# Reading the Surface Around an Exposed Leucine: Substitutions in an Antibody Fv

A leucine near the start of a helix offers an antibody a greasy foothold, but its neighbors are charged: acidic residues on one side, an arginine on the other. A binder here has to cover the leucine and satisfy the charges around it. The target is UPF0235 protein SAMN02745221_00332 from Syntrophomonadaceae, and the binder is an antibody Fv.

Target sequence: MVRITEVDGRIRLNVKVLPRSSRNGIAGEEGETLKVKLNAPPVDGEANKALTAFLADMLGVPKKDVVIVKGETARHKVVEIRGIDALTCRQIIGQKITG

Starting design: VH: QVQLVQSGAEVKKPGSSVKVSCKASGGTSRIGEESWVRQAPGQGLEWMGRISPSHGRTNYAQKFQGRVTITADESTSTAYMELSSLRSEDTAVYYCASYALINGVLINGLHIWGQGTMVTVSS VL: DIQMTQSPSSLSASVGDRVTITCRASQGIRLMLAWYQQKPGKAPKLLIYDASNLETGVPSRFSGSGSGTDFTFTISSLQPEDIATYYCQQLMRLSATFGGGTKVEIK

In silico complex, binder last:
Amino acid sequence: MVRITEVDGRIRLNVKVLPRSSRNGIAGEEGETLKVKLNAPPVDGEANKALTAFLADMLGVPKKDVVIVKGETARHKVVEIRGIDALTCRQIIGQKITG
Amino acid sequence: QVQLVQSGAEVKKPGSSVKVSCKASGGTSRIGEESWVRQAPGQGLEWMGRISPSHGRTNYAQKFQGRVTITADESTSTAYMELSSLRSEDTAVYYCASYALINGVLINGLHIWGQGTMVTVSS
Amino acid sequence: DIQMTQSPSSLSASVGDRVTITCRASQGIRLMLAWYQQKPGKAPKLLIYDASNLETGVPSRFSGSGSGTDFTFTISSLQPEDIATYYCQQLMRLSATFGGGTKVEIK
């Protein structure tokens, strides 16, 4: 299951980015990692911008509250999120994986 | 280790309200996610609602929507559950409980429980 | 809400017996299930989280298995101190409903 970490009101997720998709979306999970497909080229600036925008919209937080804190140039990234609690985040992600 | 200590037993009349406190003691951090669960005599566990103290977000079971209010005071590490318009069927033990954050990782389970607060509603 | 159907509602077994309790969810909950032990007059105690993981300090005779909708809790060799009521809980939804409970007694 996707691992959700919370420290000082900030959430961290492990994300695997799948670029060059027909649309943005949750592509399931791989171990403890959330898979995210993006309609973006595999250029780090474009994929990163698409990722943070997609996650912010999905979780209902401002874009500035979603930050890539590790793996900016890798397909495996750590994303930090403010403005949402861990249980609400887990419910939203769970709904997108199942549904 | 964090412990949850609840306020003492209460006897209430129908139509009144009760406010049960739940104080985290030991440890230095905020209570993570707090849930409230009740148990009528001889009955099973019933989830009532929850609060995220750092975000102020609450969710209530539909059965209690409009009668339950859960609040938190981070300065005292205390959460409160208030149930209004009490009826005899609200006679129960009321528990507060918290999710575990093992090394900051959210798990699916209520790790820490208060001792329970008996609320008796009788005329 | 997700309804949790727990079976049996009560059972009686001898010391040393294998005890099995089941929970069925009304819809898929993946691994988002916990098992609790409650002794009379006490708060529930978490035994198993994420369907199969033992909480720290819980004896290894307790185990959990399953995913999706069908879950099993097992006591491999029942001990006198295991007399309690056991509950499952789904945590897939924020309205985190419990099963009806299983009262375990010694013959």

Residues are numbered sequentially along each chain. The leucine is target Leu87, flanked by target Asp85, Glu6 and Arg90. In the starting model, VH covers Leu87 and faces the acids, while VL reaches target Met1, Glu29 and the helix from Gln91 to Thr98. Every gain, loss and neutral result below is a computed estimate, as are the structures; nothing was measured.

## VH R50K

VH Arg50, in CDR-H2, forms a salt bridge with target Asp85, lies against Leu87 and hydrogen-bonds to Thr88. What happens when lysine replaces it, keeping the charge but changing the shape?

Result: Predicted affinity is higher, and the mutant becomes the parent sequence. Lys50 keeps the salt bridge and the Thr88 hydrogen bond but gives up the Leu87 contact. Nearby, VH Tyr99 gains hydrogen bonds to Glu6 and to the backbone of Ala86. Perhaps the slimmer lysine leaves the tyrosine more room.

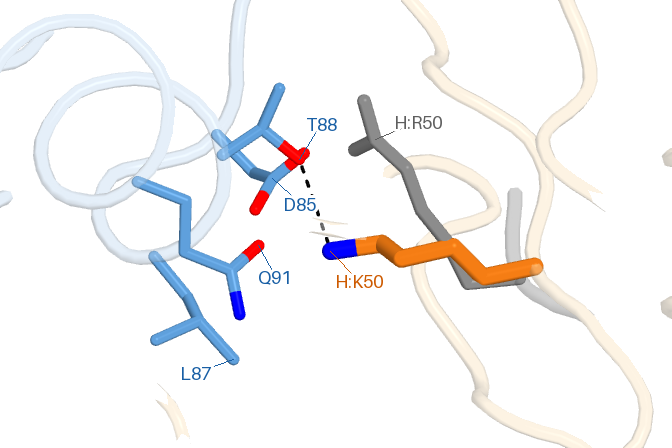
VH R50K with target residues Asp85, Leu87, Thr88 and Gln91, the old binder laid onto the new pose; the old side chain is gray, the new one orange and the target's residues blue. Dashes in these pictures mark polar contacts in a single prediction; some don't hold up in repeat predictions, and the text doesn't count them.

## VL L91K

VL Leu91, in CDR-L3, packs against target Leu87, and its backbone hydrogen-bonds to target Gln91. Can a lysine take its place?

Result: The predicted effect is strongly negative, so the parent sequence stands. The model finds no trustworthy bound arrangement for the mutant, which leaves no new contacts to compare. A likely reason is that lysine puts a charge where a nonpolar side chain meets Leu87.

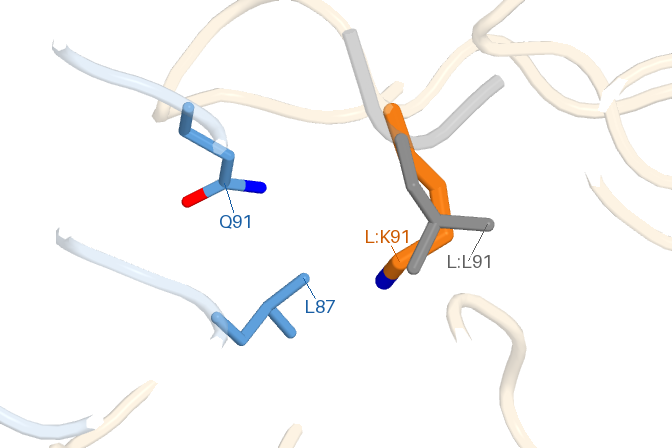
VL L91K with target residues Leu87 and Gln91.

## VH Y99R

VH Tyr99, in CDR-H3, packs on target Asp85, Ala86 and Leu87, and hydrogen-bonds to Glu6 and to the backbone of Ala86. With two acids so close, does arginine suit this position?

Result: The mutant is a far poorer predicted binder, and the parent sequence is kept. Again no reliable bound arrangement emerges. The acids alone might have favored arginine; possibly its charge sits badly where tyrosine lies against Ala86 and Leu87.

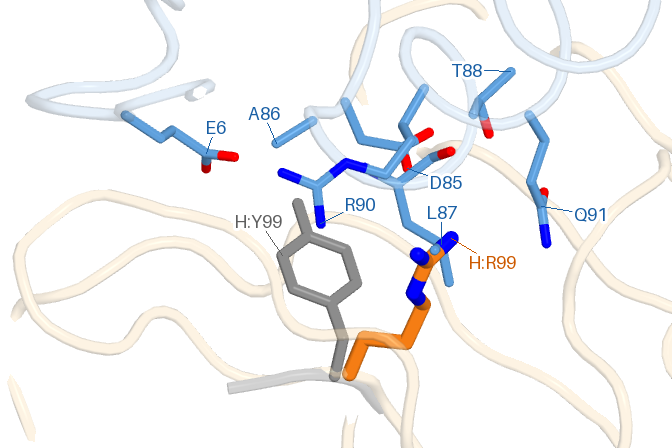
VH Y99R with target residues Glu6, Asp85, Ala86, Leu87, Thr88, Arg90 and Gln91, the variant laid onto the earlier design's pose.

## VH K50R/VL M92L/VL A96L

This mutant returns arginine to VH position 50, where Lys50 pairs with target Asp85 and Thr88. It also changes two CDR-L3 residues: VL Met92, which packs on target Gly94, and VL Ala96, which only grazes Gln91. How do the three substitutions fare together?

Result: Predicted affinity is much lower, and the parent sequence remains. Arg50 regains its contact with Leu87, and Leu92 touches Thr98 as well as Gly94. However, VH Tyr99 loses both hydrogen bonds, and VL Leu91 comes away from Leu87. Those losses may explain the drop, but the trial cannot say which substitution causes them.

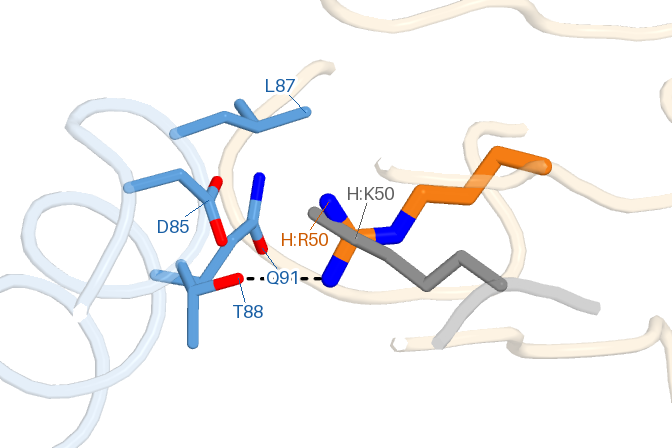
VH K50R with target residues Asp85, Leu87, Thr88 and Gln91.

## VH N108G

VH Asn108, late in CDR-H3, makes only slight contact with target Met1, Leu87 and Arg90. What does removing its side chain do?

Result: The mutant is a better predicted binder and becomes the new parent sequence. Gly108 itself does little, but VL Asp50 now packs on Met1 and forms a salt bridge with Arg90, and VL Leu31 also reaches Met1. The backbone hydrogen bond from VH Leu106 to Arg90 is lost. One inference is that a smaller residue at 108 leaves Arg90 freer to meet VL Asp50.

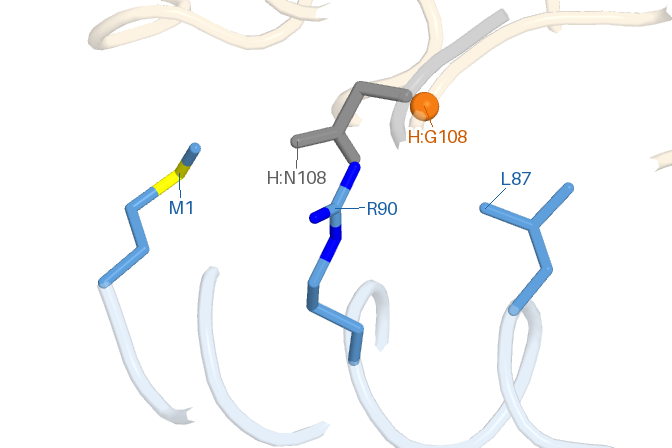
VH N108G with target residues Met1, Leu87 and Arg90.

## VL D50P

VL Asp50, in CDR-L2, packs on target Met1 and forms a salt bridge with Arg90. Does the position tolerate proline?

Result: The predicted effect is strongly negative; the parent sequence does not change. Pro50 still touches Met1, but the link to Arg90 is gone, and VL Leu31 loses its own contact with Met1. Proline's nonpolar side chain probably cannot replace the polar partner that Arg90 had.

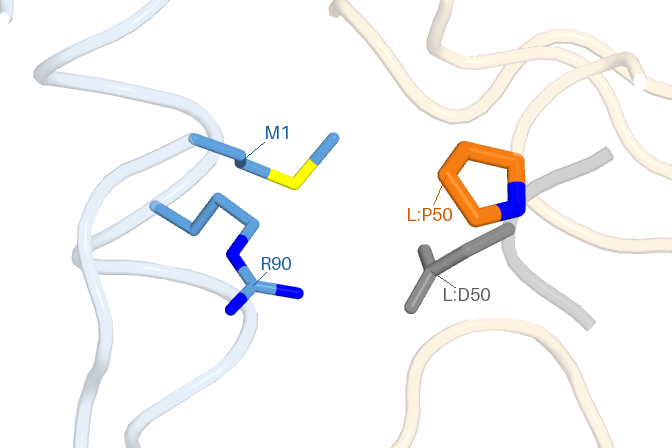
VL D50P with target residues Met1 and Arg90.

## VH K50Y/VH R57H/VL M92N

In the parent sequence, VH Lys50 now hydrogen-bonds to target Thr88 and Gln91. VH Arg57, also in CDR-H2, lightly touches Leu59 and Gly60, and VL Met92 packs on Gly94 and Thr98. Would tyrosine, histidine and asparagine serve better?

Result: This is a far poorer predicted binder, so the parent sequence carries on. The contacts do not plainly foretell so large a drop: Asn92 gains hydrogen bonds to Gly94, Gln95 and Thr98, and Tyr50 keeps the one to Thr88. Against that, the bond to Gln91 disappears, as does Tyr99's bond to the Ala86 backbone. The two VH substitutions remove or weaken positive charge near an acidic patch, which may contribute, but no single change can be blamed.

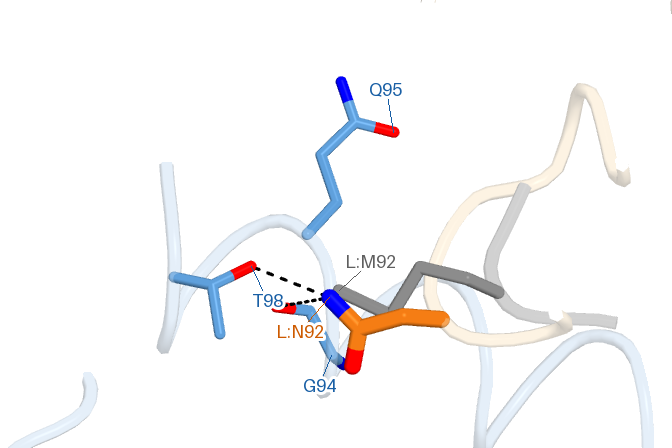
VL M92N with target residues Gly94, Gln95 and Thr98.

## VH P53L/VL M92L/VL R93Q

VH Pro53, in CDR-H2, has no steady contact with the target. VL Met92 packs on target Gly94 and Thr98. Its neighbor VL Arg93 packs on Gln95 and hydrogen-bonds to Gln91 through its backbone. What do these three substitutions do together?

Result: Predicted affinity is higher, and this mutant is the new parent sequence. Leu92 now packs on Gln95 in addition to Gly94 and Thr98, while Gln93 keeps only the backbone hydrogen bond. Leu53 still makes no steady contact. The nonpolar fit of Leu92 may help, though the three contributions are not separated.

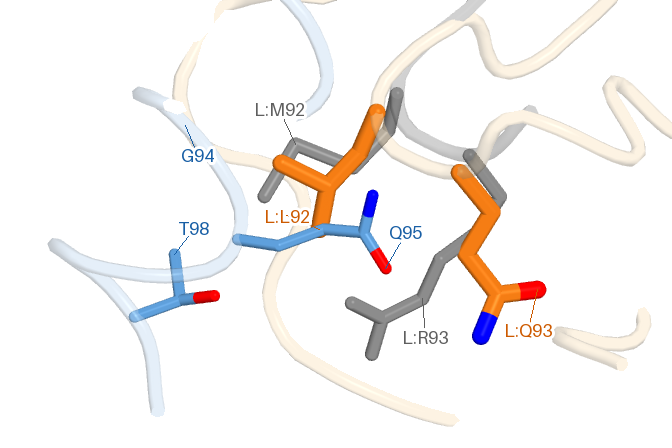
VL M92L and VL R93Q with target residues Gly94, Gln95 and Thr98.

## VH Y99Q/VH G104D/VL M32L

VH Tyr99 has the contacts described earlier, around target Glu6 and Leu87. VH Gly104, in CDR-H3, shares a backbone-to-backbone hydrogen bond with Glu6, and VL Met32, in CDR-L1, packs on Met1 and Arg90. Can all three be exchanged?

Result: The mutant is a poorer predicted binder, and the parent sequence is retained. Gln99 keeps only Leu87, and Leu32 keeps only Met1. Asp104 preserves the backbone bond and adds contact with Val7. Glutamine's lack of an aromatic ring may matter, but the other two substitutions could share the blame.

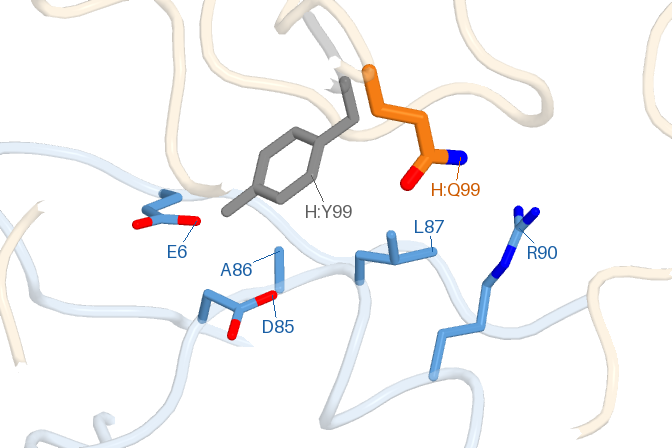
VH Y99Q with target residues Glu6, Asp85, Ala86, Leu87 and Arg90.

## VH G104N/VH L106M/VH G108S

All three positions lie in CDR-H3. VH Gly104 bonds to target Glu6, backbone to backbone. VH Leu106 does the same with Ile4 and packs on Ala86, Leu87 and Arg90. VH Gly108 scarcely meets Arg90. Does adding side-chain variety here pay off?

Result: The predicted effect is close to neutral, so the parent sequence stays. Asn104 adds contact with Val7, Ser108 hydrogen-bonds to Arg90, and Met106 reproduces the leucine's contacts. The shared backbone bonds all survive, which may be why so little changes.

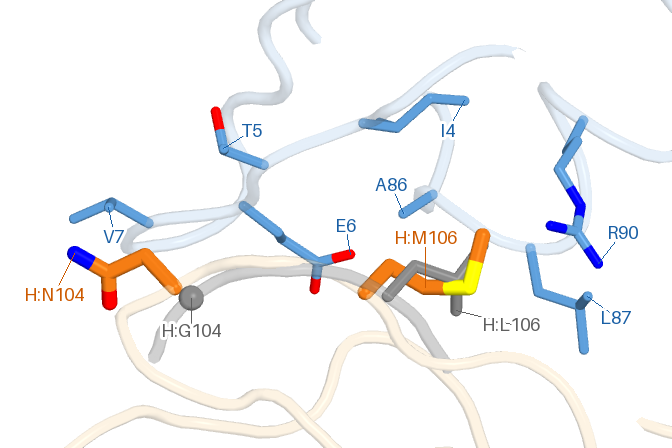
VH L106M and VH G104N with target residues Ile4, Thr5, Glu6, Val7, Ala86, Leu87 and Arg90.

## VL Q93S

VL Gln93, in CDR-L3, meets target Gln91 through its backbone alone. How much does its side chain matter?

Result: Predicted affinity is essentially unchanged, and the parent sequence is kept. Ser93 makes the same backbone hydrogen bond, which suggests that the side chain adds little.

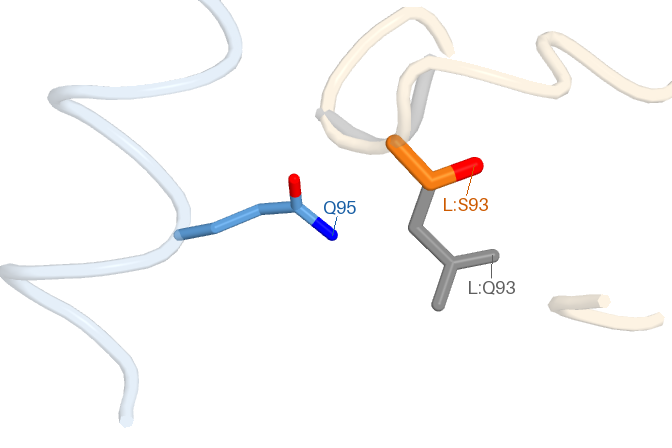
VL Q93S with target residue Gln95.

## VH R30K

VH Arg30, in CDR-H1, packs on target Asp8 at the edge of the site. Is lysine, with the same charge, an equal substitute?

Result: The mutant is predicted to bind about as well as the parent sequence, which stays in place. Lys30 leaves Asp8 and only brushes Glu6. This edge contact probably carries little weight.

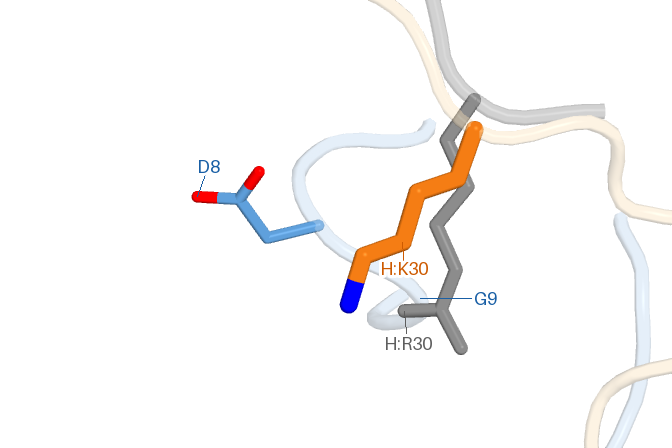
VH R30K with target residues Asp8 and Gly9.

## VH Y99R in the Current Parent

VH Tyr99 still packs on target Asp85, Ala86 and Leu87, and hydrogen-bonds to Glu6 and the Ala86 backbone. The parent sequence has changed since arginine was first tried here. Does the new background alter the answer?

Result: Predicted affinity is again far lower, and the parent sequence holds. No dependable bound arrangement appears this time either, so the contacts cannot show why. The earlier inference, a charge poorly placed beside nonpolar neighbors, still fits.

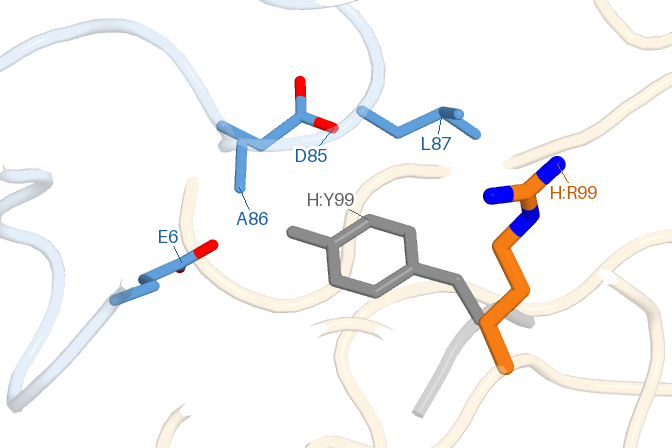
VH Y99R with target residues Glu6, Asp85, Ala86 and Leu87.

## VL D50N

VL Asp50 packs on target Met1 and forms a salt bridge with Arg90. Asparagine is similar in size but uncharged. Is the charge itself essential?

Result: There is no clear predicted change, and the parent sequence remains. Asn50 still packs on Met1 and replaces the salt bridge with a hydrogen bond to Arg90. A polar partner for Arg90 seems to be enough.

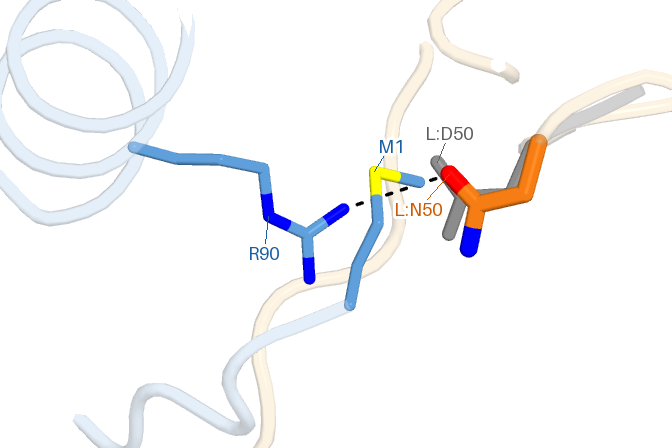
VL D50N with target residues Met1 and Arg90.

## VH Y99H

Histidine keeps an aromatic ring at VH position 99 but is smaller than tyrosine. Can it hold the contacts with target Glu6, Asp85, Ala86 and Leu87?

Result: The mutant is a poorer predicted binder, though the drop is smaller than with arginine; the parent sequence is kept. His99 retains only Leu87, and VH Glu33 loses its hydrogen bond to Thr88. The smaller ring probably covers too little of the site.

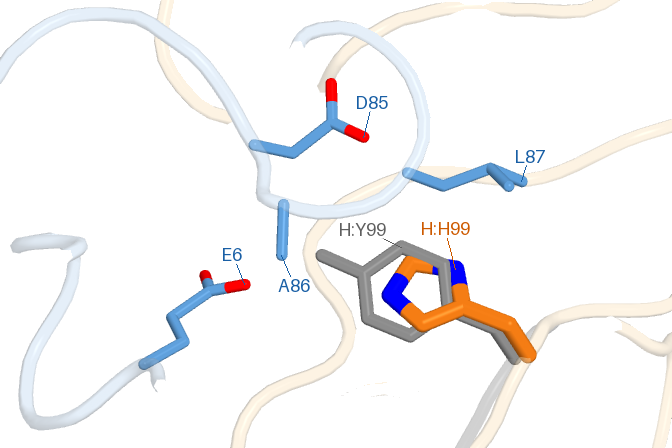
VH Y99H with target residues Glu6, Asp85, Ala86 and Leu87.

## VH R30G/VL D50E/VL L94F

VH Arg30 packs on target Asp8, VL Asp50 serves Met1 and Arg90, and VL Leu94, in CDR-L3, packs on Thr88 and Gln91. What is the combined effect of trimming the first, lengthening the second and placing an aromatic ring at the third?

Result: The predicted effect is about neutral, and the parent sequence is unchanged. Gly30 makes no steady contact, Glu50 keeps both of Asp50's contacts, and Phe94 adds Ile92. Meanwhile, VL Leu92 loses Thr98. Small gains and losses may cancel out, but the trial cannot separate them.

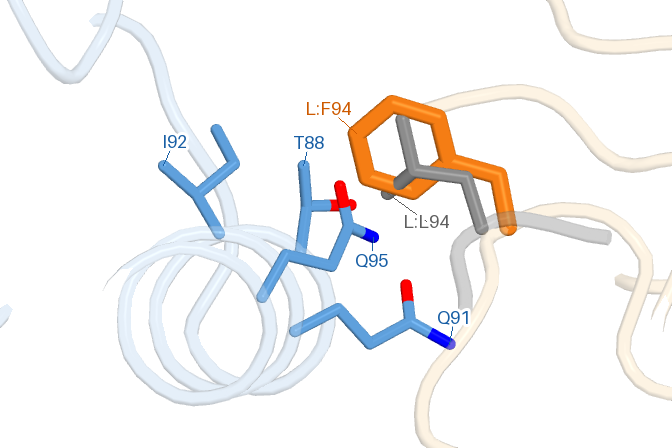
VL L94F with target residues Thr88, Gln91, Ile92 and Gln95.

## The Final Design

The overall best is the parent sequence set by VH P53L/VL M92L/VL R93Q, which also carries VH R50K and VH N108G. Its predicted affinity is far higher than the starting design's.

Final design: VH: QVQLVQSGAEVKKPGSSVKVSCKASGGTSRIGEESWVRQAPGQGLEWMGKISLSHGRTNYAQKFQGRVTITADESTSTAYMELSSLRSEDTAVYYCASYALINGVLIGGLHIWGQGTMVTVSS VL: DIQMTQSPSSLSASVGDRVTITCRASQGIRLMLAWYQQKPGKAPKLLIYDASNLETGVPSRFSGSGSGTDFTFTISSLQPEDIATYYCQQLLQLSATFGGGTKVEIK

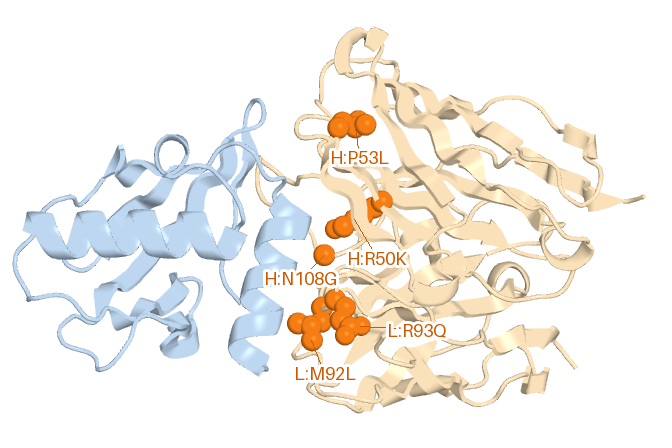
The whole final complex, with the target pale blue, the binder pale orange and the side chains that differ from the start shown as orange spheres.

## What This Target Wants from a Binder

The predictions favor a tyrosine at VH 99, where it covers target Leu87 and Ala86 while bonding to Glu6. Histidine and arginine each do worse there alone, and glutamine does worse in company. At VH 50, lysine is favored over arginine near Asp85 and Thr88; tyrosine fails only as part of a combination, so its own effect is uncertain.

On the VL side, position 91 calls for a nonpolar side chain against Leu87, and lysine is strongly disfavored. Position 50 needs a polar partner for Arg90: aspartate and asparagine look equivalent, glutamate seems tolerated, and proline is to be avoided. Leucine at position 92 suits Gly94, Gln95 and Thr98 in the final design, but it also appears in a failed combination, so its separate value is unproven.

At VH 108, glycine is predicted to beat asparagine, and serine appears acceptable. VH 104 and 106 hold Glu6 and Ile4 through their backbones, so preserving the loop's path is a sensible priority. VH 30 and VL 93 look tolerant, which makes them better places to adjust other properties than to seek affinity.